Side-chain edits to a minibinder against methylthioribulose-1-phosphate dehydratase

The target was methylthioribulose-1-phosphate dehydratase from Haliscomenobacter, possibly a single domain of it: MDPRTEATEVIHFLHQKGWAPATSSNYSFRKTGQSNFYVSQSGIDKGAFTEAHFLQVDERGNPVQDTRKPSAETLLHCAIYRLFPAVHCVLHTHTVLNTIVSQFYQQQSYIELKDYEILKGFSGIKTHKVSVKIPIFANTQDIAALSIELEEFVQNQDPELKAFLIAGHGMYTWGATIADAKRHVEVVEFLLECEYLKLKLKRLREVEKVEGS

The starting design was a minibinder of 71 residues: GQEPLQDEFVVAAMEFDEMRADGASPEELYAQLAYAEEVLDRLAVEWKKHGMSDFAGLKRRRLEYKRAEIR

This is the structural model for those sequences.
């Protein structure tokens, strides 16, 4: 399938899930052997997104022979492609869960996903006996500064980073293929819901223990 | 469960936000940040000692943003 068509279909899938509200979110893909990539145009309703709404940018995020405005967060895509040469698709989503969970854990600066079967949906993970810590970065409109912070974190702390959250904002994840990137979104969203529900169950047990003692 | 120093850091950082929302003076806010930074220094030592992943850099960046928000 043509990667532009495939990426557009994924965007429609994400929109139908409610994971790209209010013209939010941005997406990119690149073709094998190319340093330039295609990023979503700024301000497009994702339910009406078409193949024409991707525009080509160079590895610094500058439009290539195009006057349209790319996503305001294009520099984060540049950073991810620079950090991970095998990546061909980057997806950024805004969901209720990735927003509130990242805000809830923001002072801790990560959320740990441990011992879940669906972690095997991340490329390279073959068993549930793993721990994946997803970092939570402070939200900022200074995307250049955030891109530098992301690169420093990957280089110094987690060279095999699979996803990150931005507090009160959303999530980024990626894949070697568009299908891999989509699957990684689904893995993270499923597990964030699991973690949210675990907090509720833990709270209920604490209430029952206090009242029952 | 959670390490006591991690809980102490999280509480210190949340208390800063609550103090700011309640109109605490810049002097009080700077003092709370100094306390959070002290807890983070101790936490970073314990992480290194146990060979655990170090998120101290992200926590320091967060405190830098809080410092910028004073007045």
């Amino acid at each position: 399938m043509d990667p532009r068509t495939e990426a557009t279909e994924v965007i429609h899938f994400l929109h139908q899930k409610g994971w790209a509200p209010a013209t939010s979110s941005n997406y990119s893909f690149r073709k094998t052997g190319q340093s330039n990539f295609y990023v979503s145009q700024s301000g497009i309703d994702k339910g009406a997104f078409t193949e024409a709404h991707f525009l080509q940018v160079d590895e610094r995020g500058n439009p290539v022979q195009d006057t349209r405005k790319p996503s305001a967060e294009t520099l984060l895509h540049c950073a991810i492609y620079r950090l991970f040469p095998a990546v061909h698709c980057v997806l950024h989503t805004h969901t209720v869960l990735n927003t509130i969970v990242s805000q809830f854990y923001q002072q801790q600066s990560y959320i740990e996903l441990k011992d879940y079967e669906i972690l095997k949906g991340f490329s390279g993970i073959k068993t549930h006996k793993v721990s994946v810590k997803i970092p939570i970065f402070a939200n900022t409109q200074d995307i250049a500064a955030l891109s530098i912070e992301l690169e420093e974190f990957v280089q110094n702390q987690d060279p095999e980073l699979k996803a990150f959250l931005i507090a009160g904002h959303g999530m980024y994840t990626w894949g070697a293929t568009i299908a891999d990137a989509k699957r990684h979104v689904e893995v993270v969203e499923f597990l964030l819901e699991c973690e949210y529900l675990k907090l509720k169950l833990k709270r209920l047990r604490e209430v029952e223990k206090v009242e029952g003692s | 469960g959670q390490e006591p120093l991690q809980d102490e850091f999280v509480v210190a950082a949340m208390e800063f936000d609550e103090m700011r929302a309640d109109g605490a003076s810049p002097e009080e806010l700077y003092a709370q940040l100094a306390y959070a930074e002290e807890v983070l220094d101790r936490l970073a030592v314990e992480w290194k000692k146990h060979g655990m992943s170090d998120f101290a850099g992200l926590k320091r960046r967060r405190l830098e943003y809080k410092r910028a928000e004073i007045r």

Every structure and every effect on binding described here was computed, not measured.

The site combined a polar stretch of the target, Gln106 to Ser109, with a more hydrophobic patch formed by Tyr110, Pro135, Phe137 and Phe153. From helix 1 of the binder, Gln6 and Asp17 made hydrogen bonds, while Val10 and Ala13 rested against the target's glutamines. From helix 3, Phe55 and Leu58 covered the hydrophobic patch, Lys59 and Arg62 bonded to the target's backbone, Arg61 formed a salt bridge with target Glu149, and Tyr65 lay against target Ala138.

1. The first candidate carried Trp47→Tyr in helix 2 of the binder, where the tryptophan had no steady contact with the target. With this edit, the binder was predicted to grip the target better, and it became the running best. The tyrosine only grazed target Tyr110, but binder Met52 now packed against target Tyr110 and Lys133, and binder Gln6 against target Gln108. The smaller ring may have let these other residues settle closer.

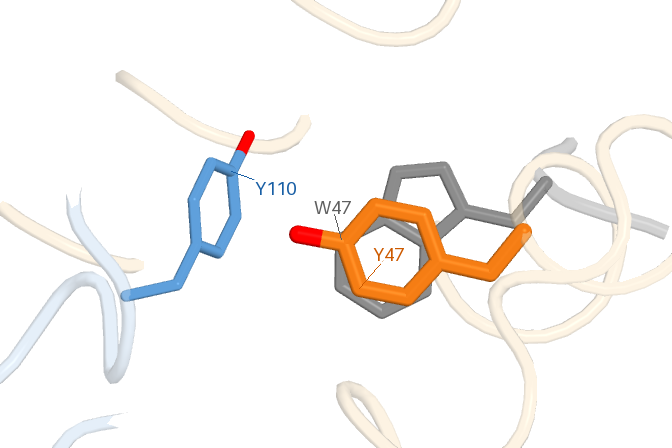
Trp47→Tyr beside target Tyr110, with the old side chain in gray, the new one in orange and the target's residues in blue. Here and below, any dashes link polar atoms that lie close in one sampled model; the discussion ignores those that don't recur across predictions.

2. Lys59→Gln changed a helix 3 residue that lay against target Gln108 and hydrogen-bonded to its backbone. Against the target, the edit made for a far worse binder in the prediction and was dropped. Glutamine kept both contacts, although binder Gln6 lost its hydrogen bond to Gln108. That loss and the missing positive charge may have contributed, but the contacts hardly explained so large a drop.

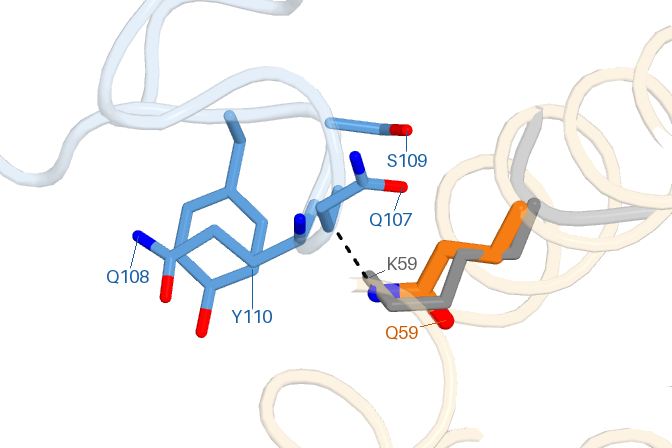
Lys59→Gln with target Gln107, Gln108, Ser109 and Tyr110.

3. Gly51→Met added a side chain in a binder loop, where the glycine had just brushed target Gln157. In simulations of the complex, the variant was predicted to bind far less favorably than the running best. It could not be placed on the target with confidence, so its contacts were unknown. Glycine allows backbone angles that other residues resist, and the turn into helix 3 may have needed that freedom.

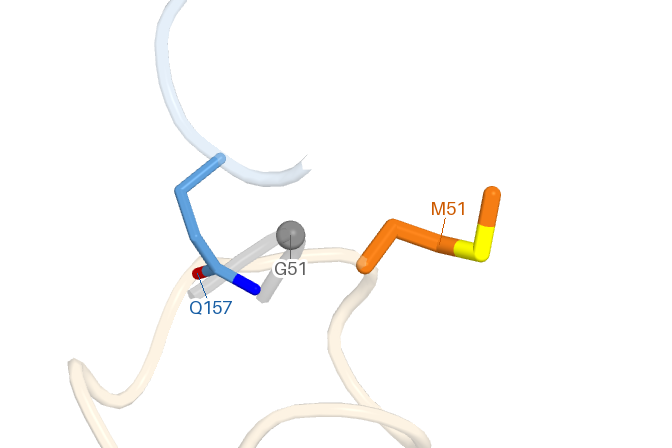
Gly51→Met near target Gln157.

4. Gln6→Phe replaced a helix 1 residue that both hydrogen-bonded to and packed against target Gln108 and Tyr110. Introduced into the running best, it produced a large loss in predicted binding. No reliable bound arrangement emerged. A glutamine amide can donate and accept hydrogen bonds, and a phenyl ring probably left those target partners unsatisfied.

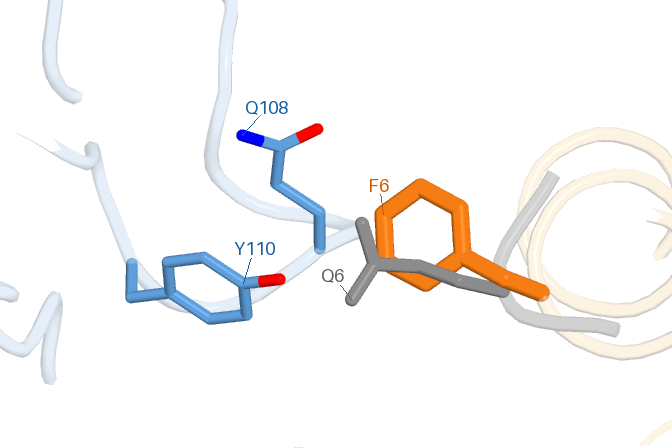
Gln6→Phe with target Gln108 and Tyr110.

5. Lys59→Arg kept the positive charge on the binder residue that reached the backbone of target Gln108. The variant's computed affinity decreased sharply relative to the running best. Its position on the target was uncertain. Charge alone was evidently insufficient, and the broad guanidinium group may have fitted poorly where the slimmer lysine had been.

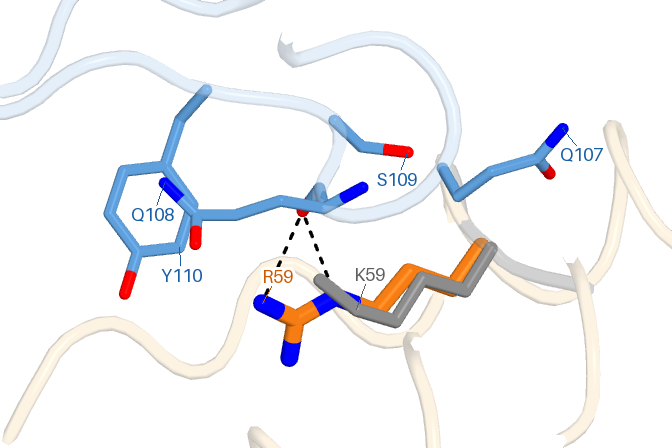
Lys59→Arg with target residues Gln107 to Tyr110.

6. Lys59→Tyr put an aromatic ring in place of the same flexible chain beside target Gln108. With this edit, the binder was expected to grip the target far worse. Again the model found no convincing complex. As with arginine, a wide, flat group may have been hard to accommodate so near the target's backbone.

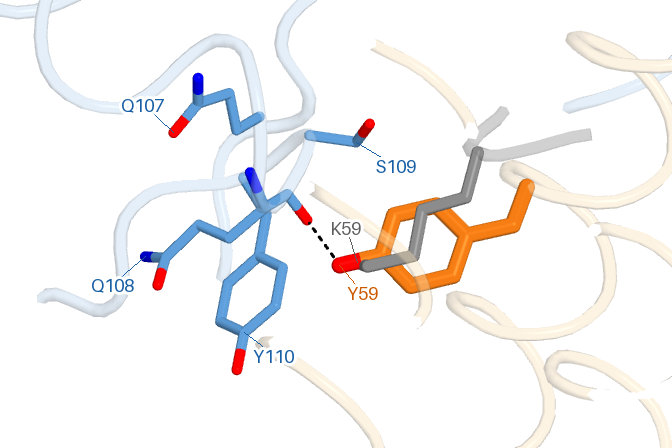
Lys59→Tyr with target residues Gln107 to Tyr110.

7. Lys66→Arg altered a residue late in helix 3 that, in the running best, hydrogen-bonded to target Gln107. The edit made for a far worse predicted binder, so lysine stayed. Arginine preserved the hydrogen bond, but binder Arg62, one helical turn away, no longer packed against Gln107. The larger group may have disturbed its neighbor, though that small change did not fully account for the result.

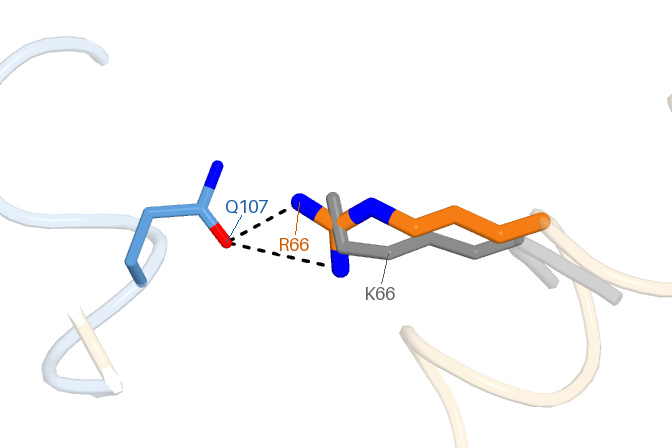
Lys66→Arg beside target Gln107.

8. Gln2→Tyr came at the start of helix 1, where the glutamine made no lasting contact with the target. This variant was predicted to bind more favorably than the running best, and the edit was carried forward with Tyr47. The new ring made only glancing contact with target Tyr110 and Lys133. It may have helped shield the rim of the interface, but such light contact left the reason uncertain.

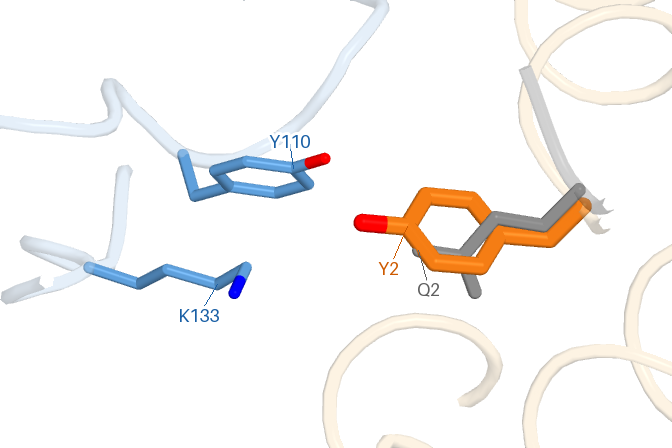
Gln2→Tyr with target Tyr110 and Lys133.

9. Gln6→Pro removed the binder amide that hydrogen-bonded to target Gln108 and Tyr110. Introduced into the running best, it produced a steep loss in computed binding. The variant had no trustworthy placement on the target. Proline can distort a helix, but the similar result with phenylalanine suggested a shared cause in the missing hydrogen bonds.

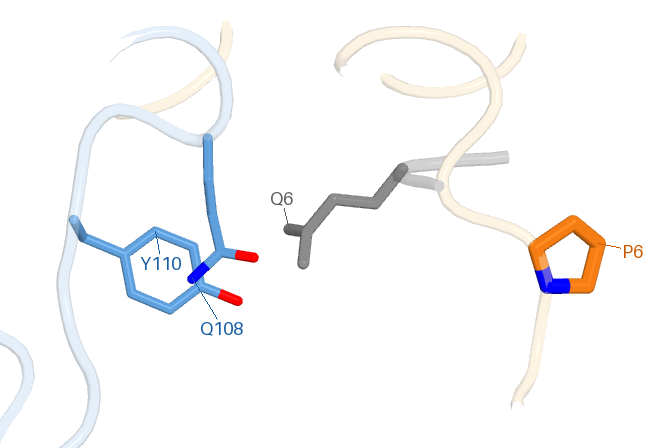
Gln6→Pro, with the variant laid onto the earlier design's pose, beside target Gln108 and Tyr110.

10. Asp54→Gly removed an acidic side chain that had rested on target Phe153, near the start of the binder's helix 3. Predicted affinity increased, and this candidate became the running best. The backbones of binder Gly51, Ser53 and Gly54 all now hydrogen-bonded to target Gln157, and binder Phe55 packed against it too. A carboxylate is a poor partner for an aromatic face, and removing it probably also let Gln157 reach the binder's main chain.

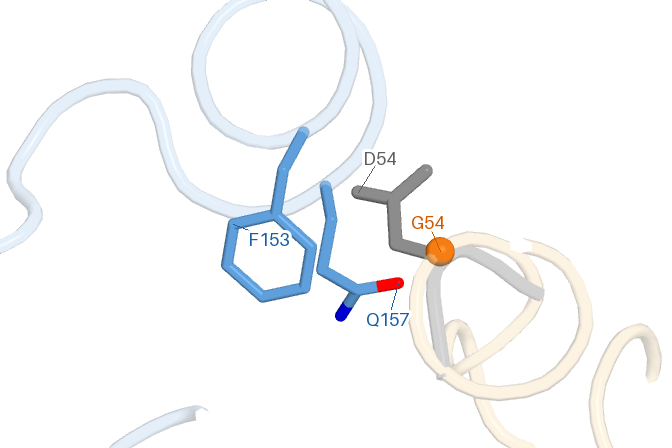
Asp54→Gly with target Phe153 and Gln157.

11. Arg62→Ala shortened a well-connected helix 3 residue. The arginine had hydrogen-bonded to the side chain of target Gln106 and the backbones of Gln106 and Ile136, and had packed against Gln106, Gln107 and Ala138. With this edit, the modelled binder gripped the target about the same, and the running best was unchanged. Alanine scarcely reached Ala138, and binder Lys66 lost its bond to Gln107, while binder Tyr65 gained contact with target Thr140. Arginine's bonds may only have repaid the cost of immobilizing it and stripping away its water.

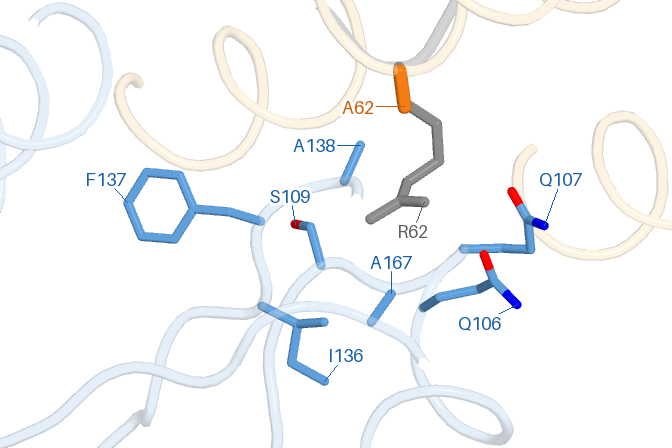
Arg62→Ala with target residues including Gln106, Gln107, Ile136 and Ala138.

12. Val10→Tyr enlarged a helix 1 residue that sat against target Gln107 and Gln108. Against the target, it made for a worse binder in the model and was not kept. Tyrosine retained that packing and added a hydrogen bond to the backbone of target Phe104, but binder Gln6 lost its bond to Gln108. The bulky ring may have gained its new contact at a neighbor's expense.

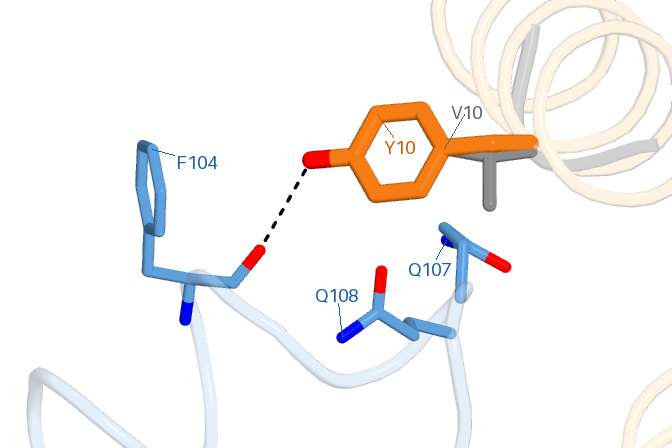
Val10→Tyr with target Phe104, Gln107 and Gln108.

13. Arg62→Ser put a small polar residue in place of the binder arginine that bonded to target Gln106 and Ile136. The variant was computed to bind about as favorably as the running best, which kept its arginine. Serine only skimmed target Gln107 and Ala138, and binder Lys66 again lost its bond to Gln107. Binder Lys59 gained a hydrogen bond to target Ser109, and binder Tyr65 packed against target Thr140. As with alanine, adjustments nearby may have offset the losses.

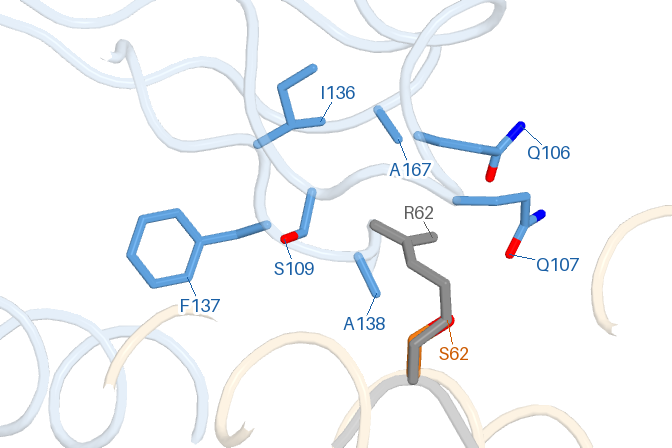
Arg62→Ser with target residues including Gln106, Gln107, Ser109, Ile136 and Ala138.

14. Gly54→Pro changed the binder glycine whose backbone hydrogen-bonded to target Gln157. Introduced into the running best, it produced a loss in predicted binding. Proline packed against target Phe153, Asn156 and Gln157, but the backbone bonds from binder positions 53 and 54 disappeared, as did the contact between binder Phe55 and Gln157. Proline has no backbone NH to donate, and like aspartate it probably obstructed the close approach that glycine allowed.

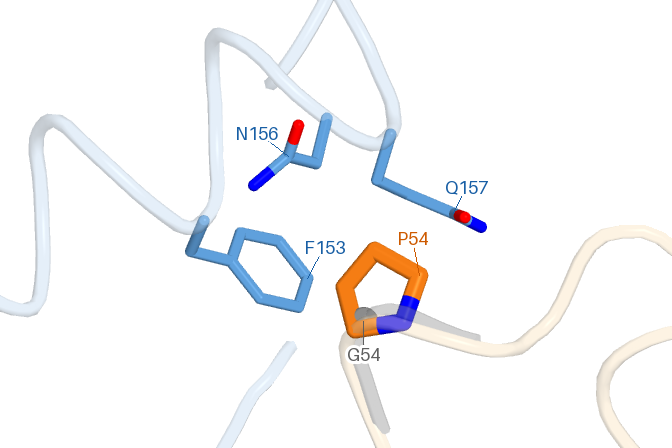
Gly54→Pro with target Phe153, Asn156 and Gln157.

15. Lys59→Gln was tried again, now in a binder carrying Tyr2 and Gly54, where the lysine still packed against target Gln108 and bonded to its backbone. Computed affinity roughly matched that of the running best, and lysine was retained. Glutamine made the same contacts, and this time nothing was lost elsewhere. The intervening edits may have made the interface more tolerant, a reminder that an edit's effect depends on the design that receives it.

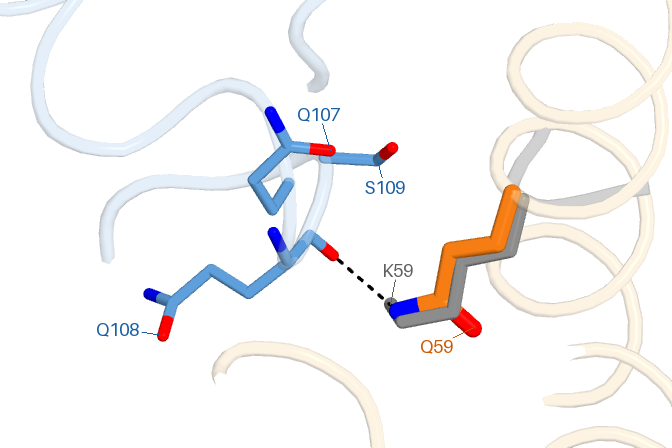
Lys59→Gln with target Gln107, Gln108 and Ser109.

16. Lys59→Pro placed a proline within helix 3, at the binder position that bonded to the backbone of target Gln108. With this edit, the binder was predicted to grip the target far worse. Proline lost the hydrogen bond and made only faint contact with target Gln107, Gln108 and Ser109. It lacked the reach and the donor group shared by lysine and glutamine, and it probably strained the helix as well.

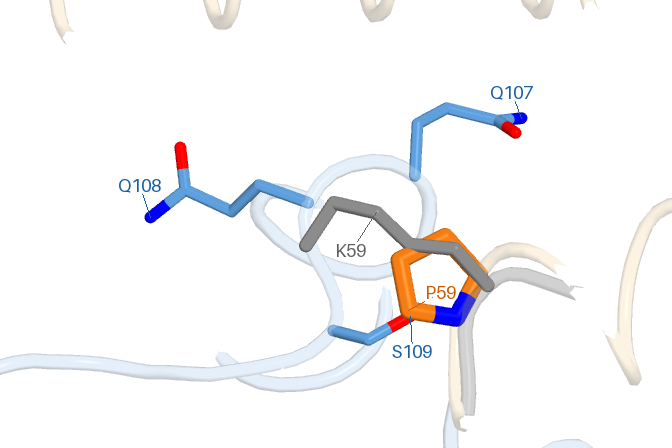
Lys59→Pro with target Gln107, Gln108 and Ser109.

17. Tyr47→Leu removed the helix 2 ring that lightly touched target Tyr110. The edit made for an essentially unchanged binder in the prediction, and tyrosine stayed. Leucine had no steady target contact; binder Gln6 lost its bond to target Gln108, while binder Tyr65 gained packing against target Thr140. The earlier gain at position 47 may therefore have owed more to removing tryptophan than to any contact made by tyrosine.

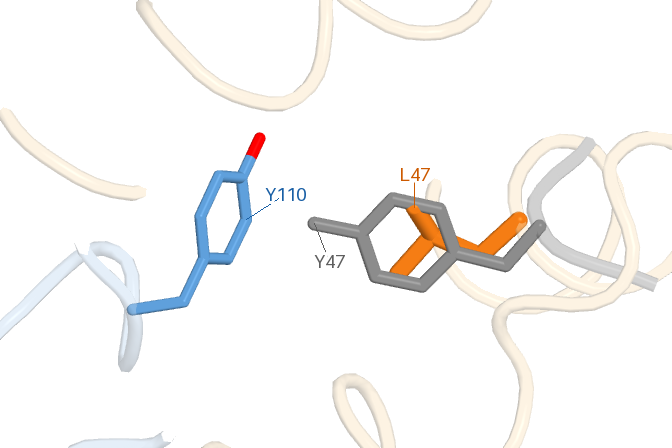
Tyr47→Leu near target Tyr110.

18. Tyr65→Ile replaced a helix 3 ring that lay against target Ala138. In simulations, the variant was predicted to bind about as favorably as the running best, and it was not adopted. Isoleucine barely reached Ala138, and packing was lost between binder Leu58 and target Glu149 and between binder Arg62 and target Gln107. These contacts apparently contributed little in this design.

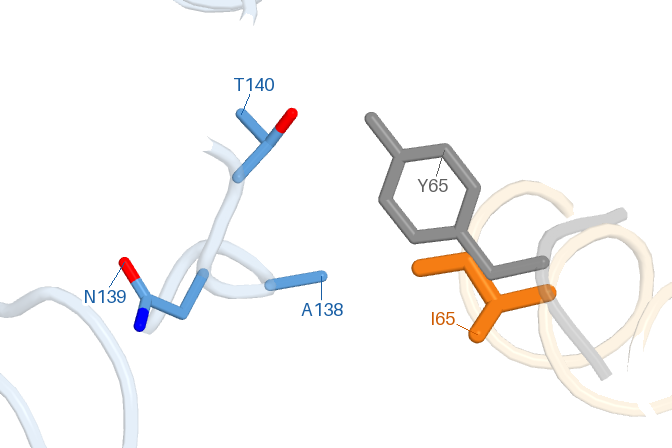
Tyr65→Ile with target Ala138, Asn139 and Thr140.

The best design overall was candidate 10, which combined Gln2→Tyr, Trp47→Tyr and Asp54→Gly. It was predicted to bind far better than the start, and its interface was modelled with confidence.

Its sequence was: GYEPLQDEFVVAAMEFDEMRADGASPEELYAQLAYAEEVLDRLAVEYKKHGMSGFAGLKRRRLEYKRAEIR

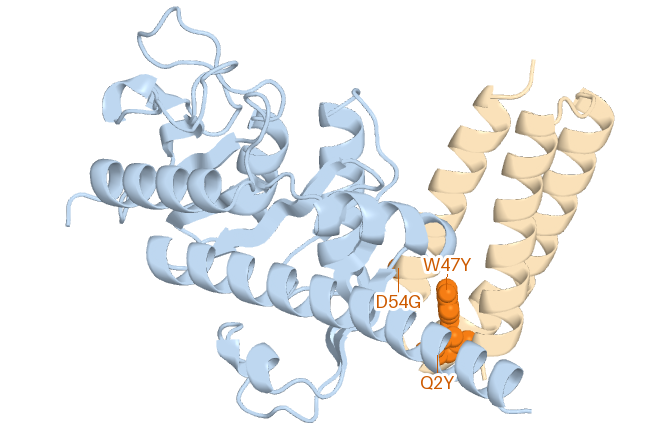
The whole final complex, with the target in pale blue, the binder in pale orange and the side chains that differ from the start as orange spheres.

Along the target's polar stretch, the predictions favor slender hydrogen-bonding side chains on the binder: glutamine at 6 for target Gln108 and Tyr110, lysine at 59 for the Gln108 backbone, and lysine at 66 for Gln107. Glutamine at 59 served in only one of two backgrounds. Near target Gln157, they favor glycine at binder positions 51 and 54, leaving the main chain free to bond. At the rim they favor tyrosine at 2, and tyrosine or leucine at 47.

Binder Phe55 and Leu58 covered the hydrophobic patch, Arg61 paired with target Glu149, and Ala13 and Asp17 met target Gln107, but none was edited, so their importance rests on modelled contacts alone. Binder positions 62 and 65 tolerated smaller side chains. The predictions argue against proline at 6, 54 or 59, aromatic rings at 6, 10 or 59, methionine at 51, and arginine in place of lysine at 59 or 66.